Substitutions in an antibody Fv directed at a UPF0235 protein

Target, UPF0235 protein SAMN05421783_105144 from Chromatiaceae (possibly one domain of it): MELTLRVKPRAPKDAFIGPDGDHYRVAIKAPPVEGKGNMALRKFIADAFGVAPSKVSVIGGEQSRYKRLRIQAPRSFPIPVKPRSQ

Starting Fv: VH: QVQLVQSGAEVKKPGSSVKVSCKASGYTYKHSSAHWVRQAPGQGLEWIGYILLQTGGAEYNQKFKDKATITADESTNTAYMELSSLRSEDTAVYYCARPPYGLAYWGQGTLVTVSS VL: DIQMTQSPSTLSASVGDRVTITCSASSSIEYLHWYQQKPGKAPKLLIYTTDELKSGVPARFSGSGSGTEFTLTISSLQPDDFATYYCHQNQYTPWTFGQGTKVEVK

Predicted structure:
Amino acid sequence: MELTLRVKPRAPKDAFIGPDGDHYRVAIKAPPVEGKGNMALRKFIADAFGVAPSKVSVIGGEQSRYKRLRIQAPRSFPIPVKPRSQ
Amino acid sequence: QVQLVQSGAEVKKPGSSVKVSCKASGYTYKHSSAHWVRQAPGQGLEWIGYILLQTGGAEYNQKFKDKATITADESTNTAYMELSSLRSEDTAVYYCARPPYGLAYWGQGTLVTVSS
Amino acid sequence: DIQMTQSPSTLSASVGDRVTITCSASSSIEYLHWYQQKPGKAPKLLIYTTDELKSGVPARFSGSGSGTEFTLTISSLQPDDFATYYCHQNQYTPWTFGQGTKVEVK
Repeated sequence: MELTLRVKPRAPKDAFIGPDGDHYRVAIKAPPVEGKGNMALRKFIADAFGVAPSKVSVIGGEQSRYKRLRIQAPRSFPIPVKPRSQ
Repeated sequence: QVQLVQSGAEVKKPGSSVKVSCKASGYTYKHSSAHWVRQAPGQGLEWIGYILLQTGGAEYNQKFKDKATITADESTNTAYMELSSLRSEDTAVYYCARPPYGLAYWGQGTLVTVSS
Repeated sequence: DIQMTQSPSTLSASVGDRVTITCSASSSIEYLHWYQQKPGKAPKLLIYTTDELKSGVPARFSGSGSGTEFTLTISSLQPDDFATYYCHQNQYTPWTFGQGTKVEVK
């Protein structure tokens, strides 16, 4: 499963916000400091989809607020997945 | 033990509106969505939309965007769906449902009958 | 929108029969869920993510498939299994269900 996300860093809490075009908006509490933002995002997504953090990888946009994530064997589907533009 | 309990059956006249509630108990997935699904008599299941209880963000199947309004109260773990401008073809059983594992938890359904 | 087409729409079977229901997606999906519904009751999740059996569901139920073609199999039909079955994709909006397959007594 792949997610296309728009990340809002430095938020008061981790939360799904809602759809935004081809992306889903997500708030992440962590600052946009190299590695910490992506780690916090992976942990949030893993918890929400019912998998270990190792099952969530950033596959695009590591240095961007516009990210693509891969989730292996999700056990929960808290939000609908948007089709990728291709 | 998770349980989703919906409000009771409604009989409505064309042109009116109805608000269905769905309260979850024992459900602890804070990041999760509450979904609404309809089933017209003798027909299959149609996804209407969902709401995120934590933020109030909602998304709709385009077919229902002018018919349904989904709201929630996070403090009571309750989702609501309002159907407006009711017509006879809106007669259906309306289910609420929640993850995980696809939609693992379903309410008992609410029959909305629209008749003159 | 991803169309989910089940086959057959109705299936007559006897206790002990092997039952196979297919679900075809109009474009490729990664995960598919199966539900059972009896008259007057809400759908009940049987299989999630194509082949994972929900806790408490009898082992005679199994799922398989990938891409656009998925199957639900009941290895030996029991009296409790006469019901309507739906496939469901929840990867792309709008979420869509198959039209249903009614399994009825022969």

The site combines the target's strand residues M1, A15 to P19 and Y24, its helical residues F44, D47 and A48, and a proline-rich loop running from A73 to P83. The antibody's VH chain initially meets all three elements, while VL lies mainly along the loop.

All structures and binding effects here are computed predictions, with no experimental measurement behind them. Antibody residues are marked VH or VL and numbered sequentially along each chain; unmarked residues belong to the target. Each variant is compared with the parent, the best design so far.

1. Problem: What follows from S to Q at VH position 33, in CDR-H1? Solution: Predicted affinity falls, and the starting design remains the parent. The serine hydrogen-bonds to the backbone of target P78, whereas the variant has no reliable pose. Glutamine can also form hydrogen bonds, but may be too long for this space.

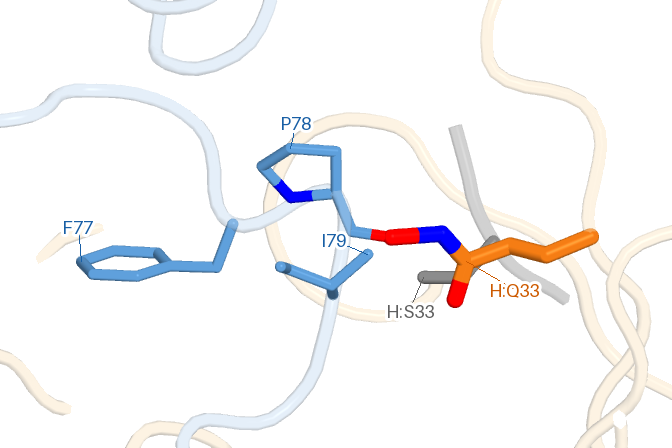
S to Q at VH position 33 near target F77, P78 and I79, with the old side chain gray, the new one orange and target residues blue. Each close-up shows one of several predicted models, with close polar atoms joined by dashes; the text goes by what most predictions agree on, which may be fewer bonds.

2. Problem: How does S to Y at VH position 33 fare? Solution: Again predicted affinity falls, and the parent stands. Tyrosine keeps a hydroxyl but carries it on a large ring, and the complex cannot be modelled with confidence. Crowding near target P78 would account for both this result and the last.

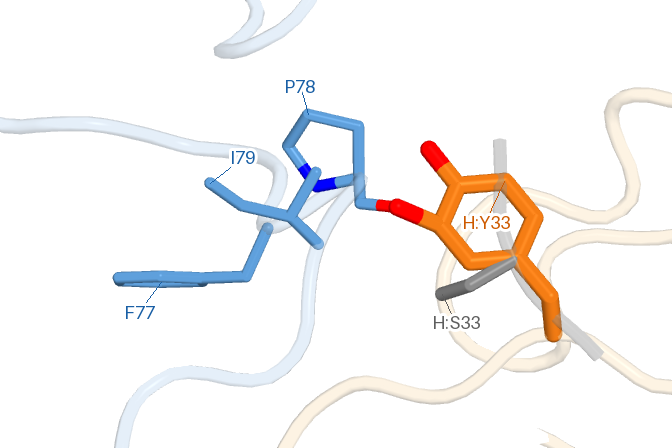
S to Y at VH position 33, with target F77, P78 and I79.

3. Problem: What about S to A at VH position 32, in the same loop? Solution: Predicted affinity is essentially unchanged, so the substitution is not kept. Neither residue touches the target consistently, and the hydroxyl appears dispensable.

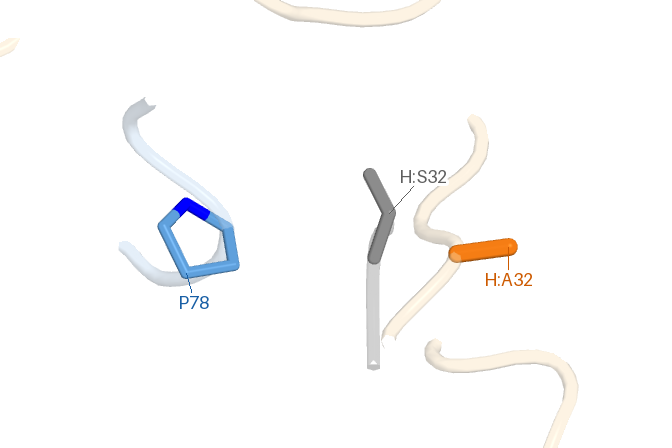
S to A at VH position 32, with target P78.

4. Problem: What comes of pairing E to V at VL position 30 with H to Y at VL position 33, both in CDR-L1? Solution: The pair lowers predicted affinity and is dropped. In the parent, VL E30 hydrogen-bonds to the backbone of target M1, and VL H33 rests against F77. The variant's placement is uncertain. Valine cannot make that side-chain bond and tyrosine needs more room, but their effects cannot be separated.

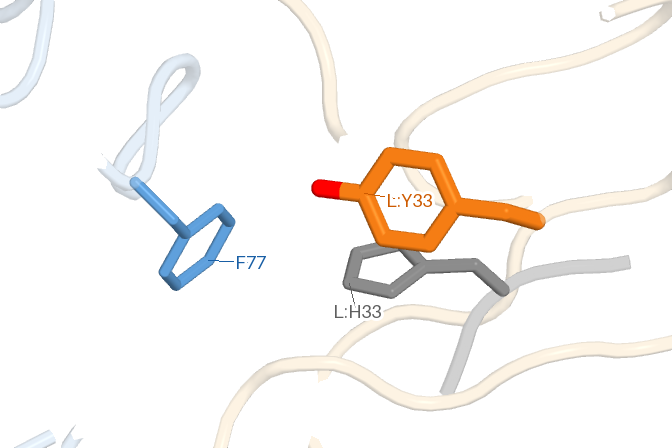
H to Y at VL position 33, with target F77.

5. Problem: What happens with H to F at VH position 31, in CDR-H1, plus W to L at VL position 95, in CDR-L3? Solution: Predicted affinity rises sharply, and this variant becomes the parent. VH F31 keeps the histidine's contacts with target F16, F44 and A48 and adds D47 and P78; a nonpolar ring plausibly suits this largely hydrophobic patch. VL L95 still covers P80, with less bulk than tryptophan.

Elsewhere, VL E52 gains a salt bridge to R75, VL Q91 reaches F77, and VL Y92 reaches V81. VH S33 and VH T55 lose their hydrogen bonds to the P78 and F16 backbones, respectively, and VH Y50 stops packing against Y24. Neither substitution is tested alone, so the credit belongs to the pair.

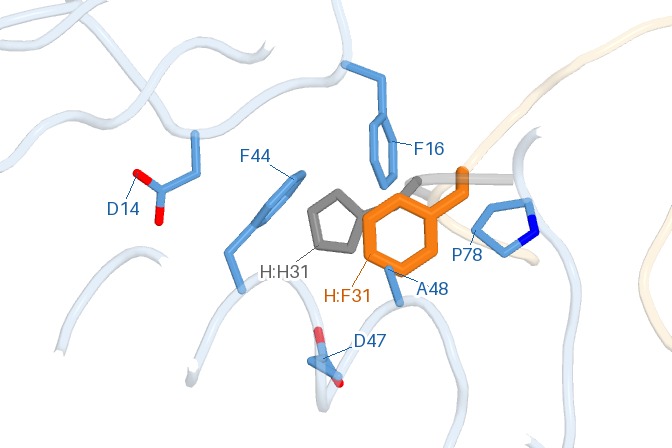
H to F at VH position 31, with target D14, F16, F44, D47, A48 and P78.

6. Problem: What does T to I at VH position 55, in CDR-H2, do? Solution: Predicted affinity falls steeply, and threonine stays. In this parent it both lies against target I17 and hydrogen-bonds to its backbone. The isoleucine variant finds no dependable pose, perhaps because a larger, hydroxyl-free side chain leaves that backbone without a partner.

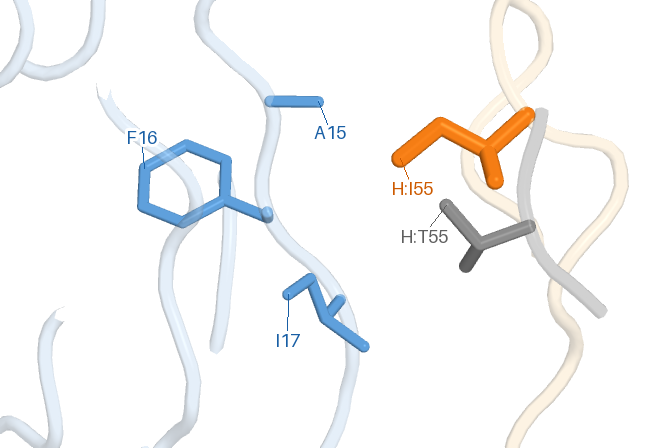
T to I at VH position 55, with target A15, F16 and I17.

7. Problem: And A to S at VH position 34, in CDR-H1? Solution: Predicted affinity holds about level, and the parent is retained. Neither side chain has a lasting contact with the target, so the added hydroxyl seems to offer the interface nothing.

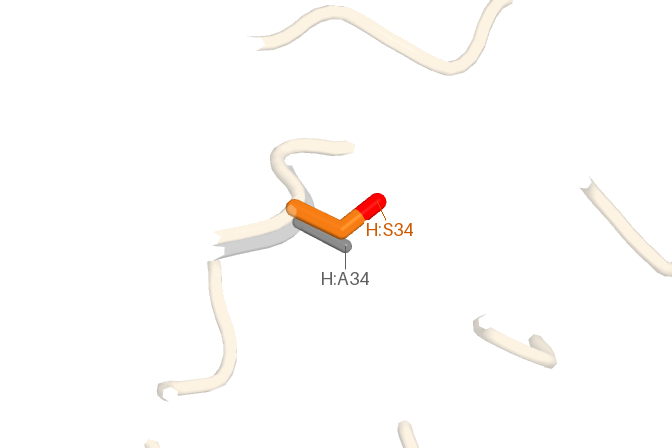
A to S at VH position 34.

8. Problem: How does S to A at VH position 33 compare? Solution: There is little change in predicted affinity, and serine is kept. By now it only grazes target P78. Alanine makes no persistent contact, while VL T49 picks up R75. Together with variants 1 and 2, made on the earlier parent, this suggests that small size matters more here than the hydroxyl.

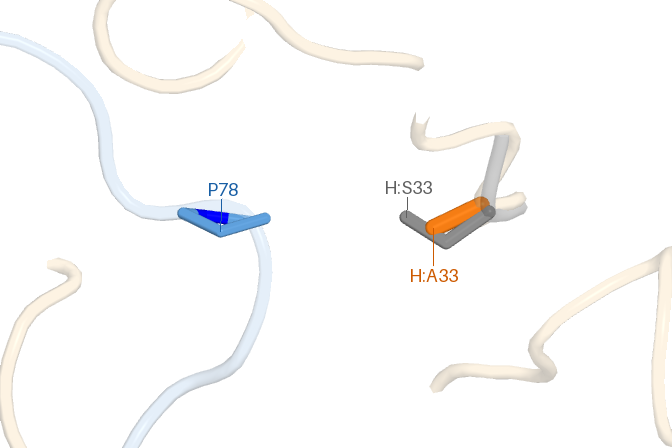
S to A at VH position 33, with target P78.

9. Problem: What is the effect of Y to F at VH position 50, in CDR-H2? Solution: Predicted affinity falls, so tyrosine stays. The ring still sits on target P80, but the hydrogen bond to Y24 goes with the hydroxyl, a likely cause of the decline. Contacts with P19 and P83 also lapse, and new hydrogen bonds from VH Y29 to S76 and VL T93 to the R84 backbone do not compensate.

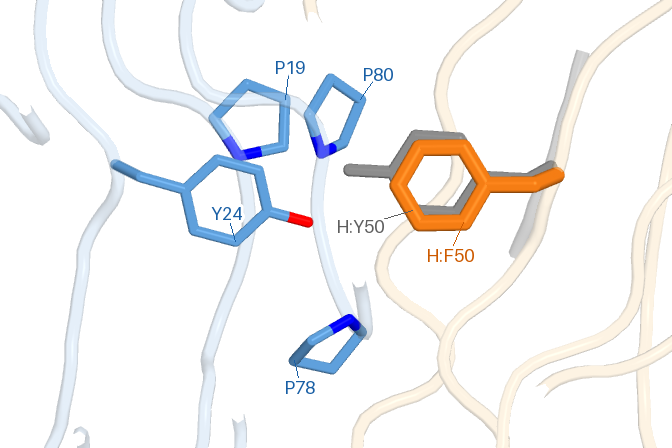
Y to F at VH position 50, with target P19, Y24, P78 and P80.

10. Problem: What results from F to W at VH position 31 together with T to I at VH position 55? Solution: A large fall in predicted affinity leaves the parent in place. With no trustworthy pose, neither the ring's fit near target F16 and F44 nor the contact with I17 can be followed. The isoleucine is already costly alone in variant 6, so tryptophan cannot be judged separately.

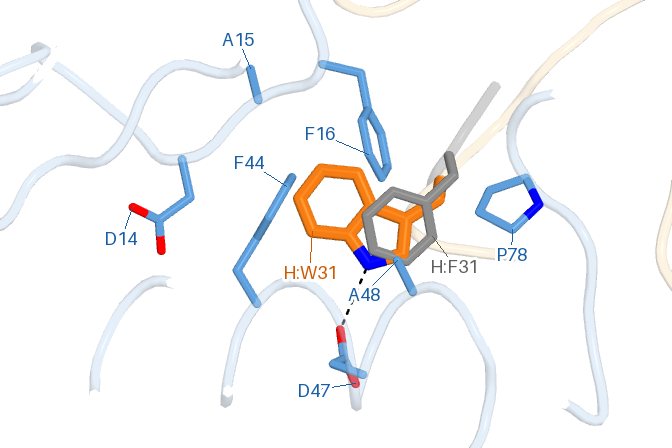
F to W at VH position 31, with target D14, A15, F16, F44, D47, A48 and P78.

11. Problem: How does Y to N at VH position 50 turn out? Solution: Predicted affinity falls a long way, and the substitution is discarded. The model no longer settles on a binding arrangement. Asparagine is polar but short, and probably neither reaches target Y24 nor covers P80. Since phenylalanine costs less, both ring and hydroxyl appear to contribute.

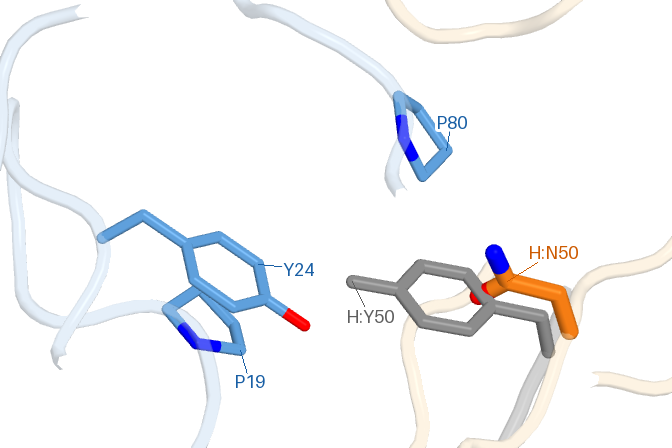
Y to N at VH position 50, with target P19, Y24 and P80.

12. Problem: What follows from L to S at VL position 32, in CDR-L1? Solution: Predicted affinity rises, giving a new parent. Neither residue makes steady contact with the target, but the neighbors change: VL E30 now meets F77, while VL Y31 meets R75 and hydrogen-bonds to the P74 backbone. The effect seems indirect, with the smaller residue perhaps letting CDR-L1 settle differently.

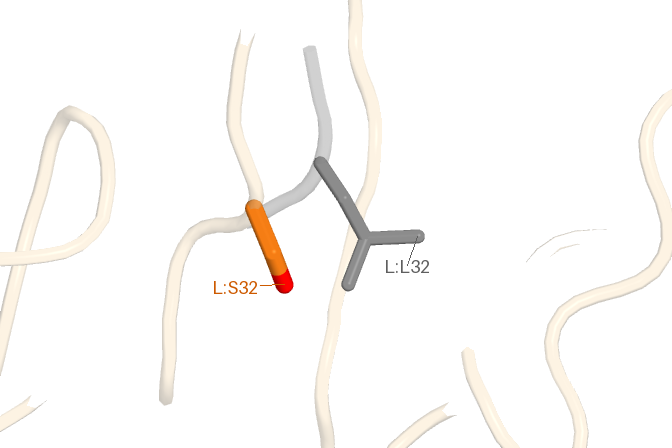
L to S at VL position 32.

13. Problem: What about Y to K at VH position 29, in CDR-H1? Solution: Predicted affinity falls markedly, and tyrosine is retained. It only brushes target A48, S76 and P78, and lysine keeps no regular contact. However, VH F31 loses P78 and VL E30 loses P74 and F77, although VH Q54 gains K13. The aromatic ring may brace CDR-H1 in a way that a flexible, charged chain cannot.

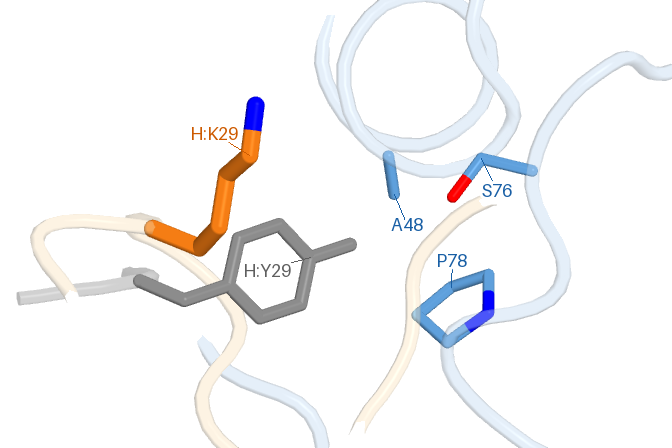
Y to K at VH position 29, with target A48, S76 and P78.

14. Problem: How does L to F at VH position 52, in CDR-H2, fare? Solution: The fall in predicted affinity is large, so leucine stays. It nestles against target F16 and Y24, whereas phenylalanine touches F16 and I79. VH Y50 also loses its hydrogen bond to Y24, suggesting that the bigger ring disturbs this junction. A regained bond between VH T55 and the F16 backbone does not offset the cost.

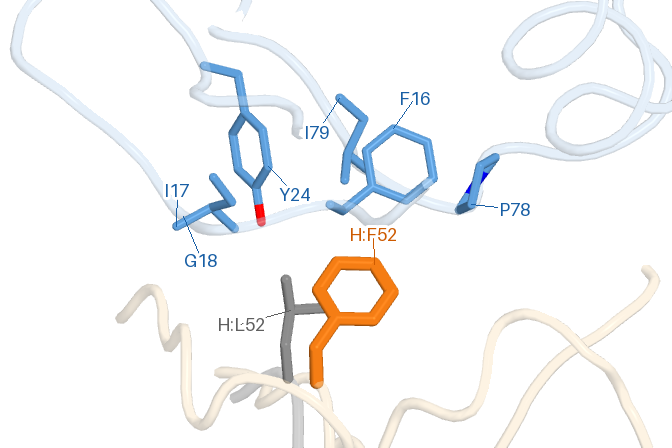
L to F at VH position 52, with target F16, I17, G18, Y24, P78 and I79.

15. Problem: What comes of T to L at VH position 55 with T to V at VL position 93, in CDR-L3? Solution: Predicted affinity falls heavily, and neither is carried forward. In the parent, VH T55 bonds to the target's I17 backbone, while VL T93 lies on P80 and bonds to the V81 backbone through both main chain and side chain. The variant cannot be placed reliably. Losing the hydroxyls is a plausible cause, though the share of each substitution is unknown.

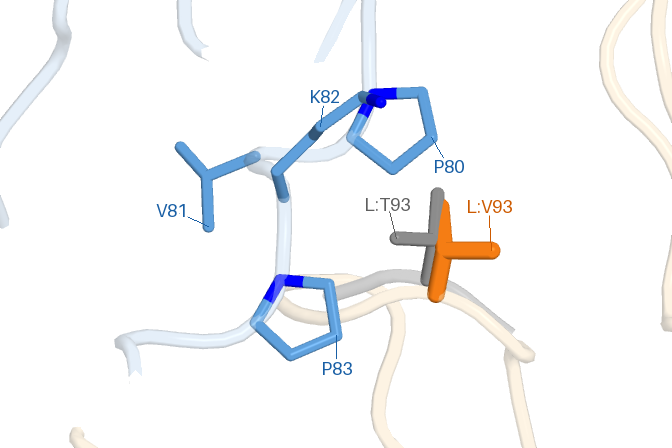
T to V at VL position 93, with target P80, V81, K82 and P83.

16. Problem: What does Y to V at VL position 31, in CDR-L1, do? Solution: Predicted affinity rises strongly, and the variant takes over as parent. Tyrosine touches target P74, R75 and F77 and hydrogen-bonds to the P74 backbone; valine keeps only F77. Meanwhile VL E30 gains A73, VL T49 gains R75, and VH L52 gains I17. Valine's own contacts do not explain the rise, but a compact side chain may let the whole Fv seat better.

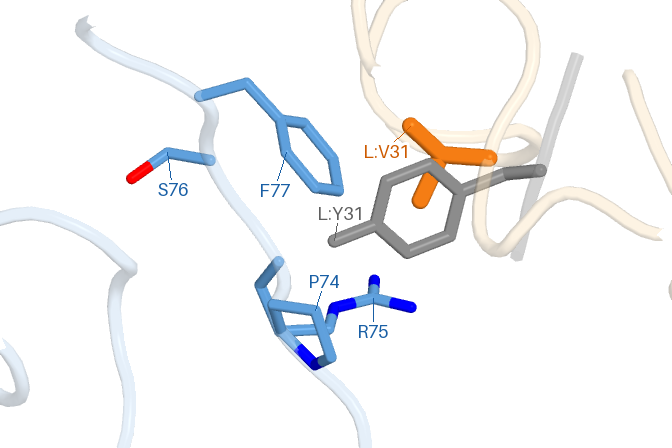
Y to V at VL position 31, with target P74, R75, S76 and F77.

17. Problem: What happens with G to W at VH position 57, in CDR-H2? Solution: Predicted affinity falls substantially, and glycine stays. Glycine just skims target I17 and G18, while tryptophan presses on G18 and P19. VL T49 and VL E52 gain polar links to R75, but VH L52 loses I17 and VL E30 loses A73. The bulky ring may shift the Fv or strain a loop that relies on glycine's flexibility.

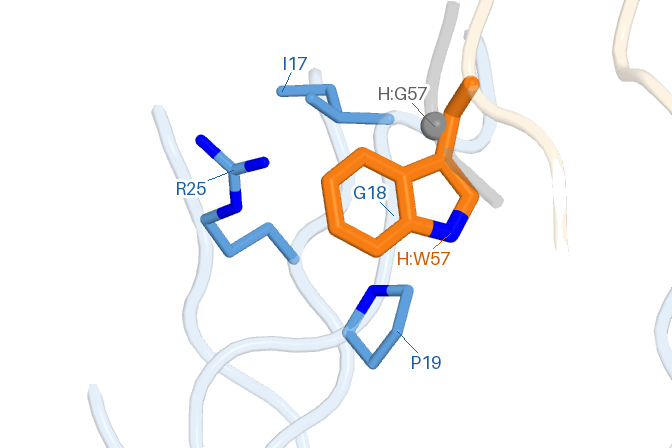
G to W at VH position 57, with target I17, G18, P19 and R25.

The best design overall is variant 16, with a confidently modelled interface and a predicted affinity far above the starting design's. It carries H to F at VH position 31, Y to V at VL position 31, L to S at VL position 32, and W to L at VL position 95.

Final Fv: VH: QVQLVQSGAEVKKPGSSVKVSCKASGYTYKFSSAHWVRQAPGQGLEWIGYILLQTGGAEYNQKFKDKATITADESTNTAYMELSSLRSEDTAVYYCARPPYGLAYWGQGTLVTVSS VL: DIQMTQSPSTLSASVGDRVTITCSASSSIEVSHWYQQKPGKAPKLLIYTTDELKSGVPARFSGSGSGTEFTLTISSLQPDDFATYYCHQNQYTPLTFGQGTKVEVK

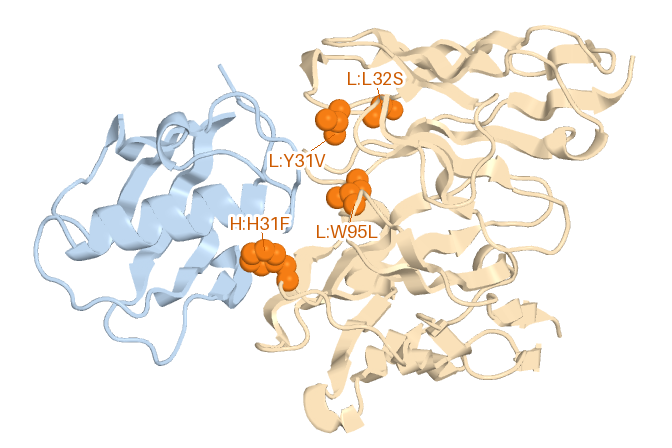
The whole final complex, with the target pale blue, the Fv pale orange and side chains that differ from the start as orange spheres.

For this target, the predictions favor nonpolar packing combined with well-placed hydroxyls. VH F31 covers the patch formed by target F16, F44, A48 and P78, although its benefit is seen only together with VL L95 on P80. Beside it, VH K30 forms a salt bridge with D47. Along the target's strands, the preferred residues are tyrosine at VH 50 to link Y24 and P80, leucine at VH 52 against F16, I17 and Y24, and threonine at VH 55 for the I17 backbone.

At the target's proline-rich loop, the models favor compact valine at VL 31 against F77, with small serine next to it at VL 32. VL E30, N90 and Q91 also surround F77, while VL Q91 and T93 make main-chain hydrogen bonds with V81.

The predictions argue against added bulk at VH 33, 52 and 57, lysine in place of VH Y29, and loss of the hydroxyl at VH 50 or 55. They reward a side chain's fit within the whole interface more than the amount of target it touches.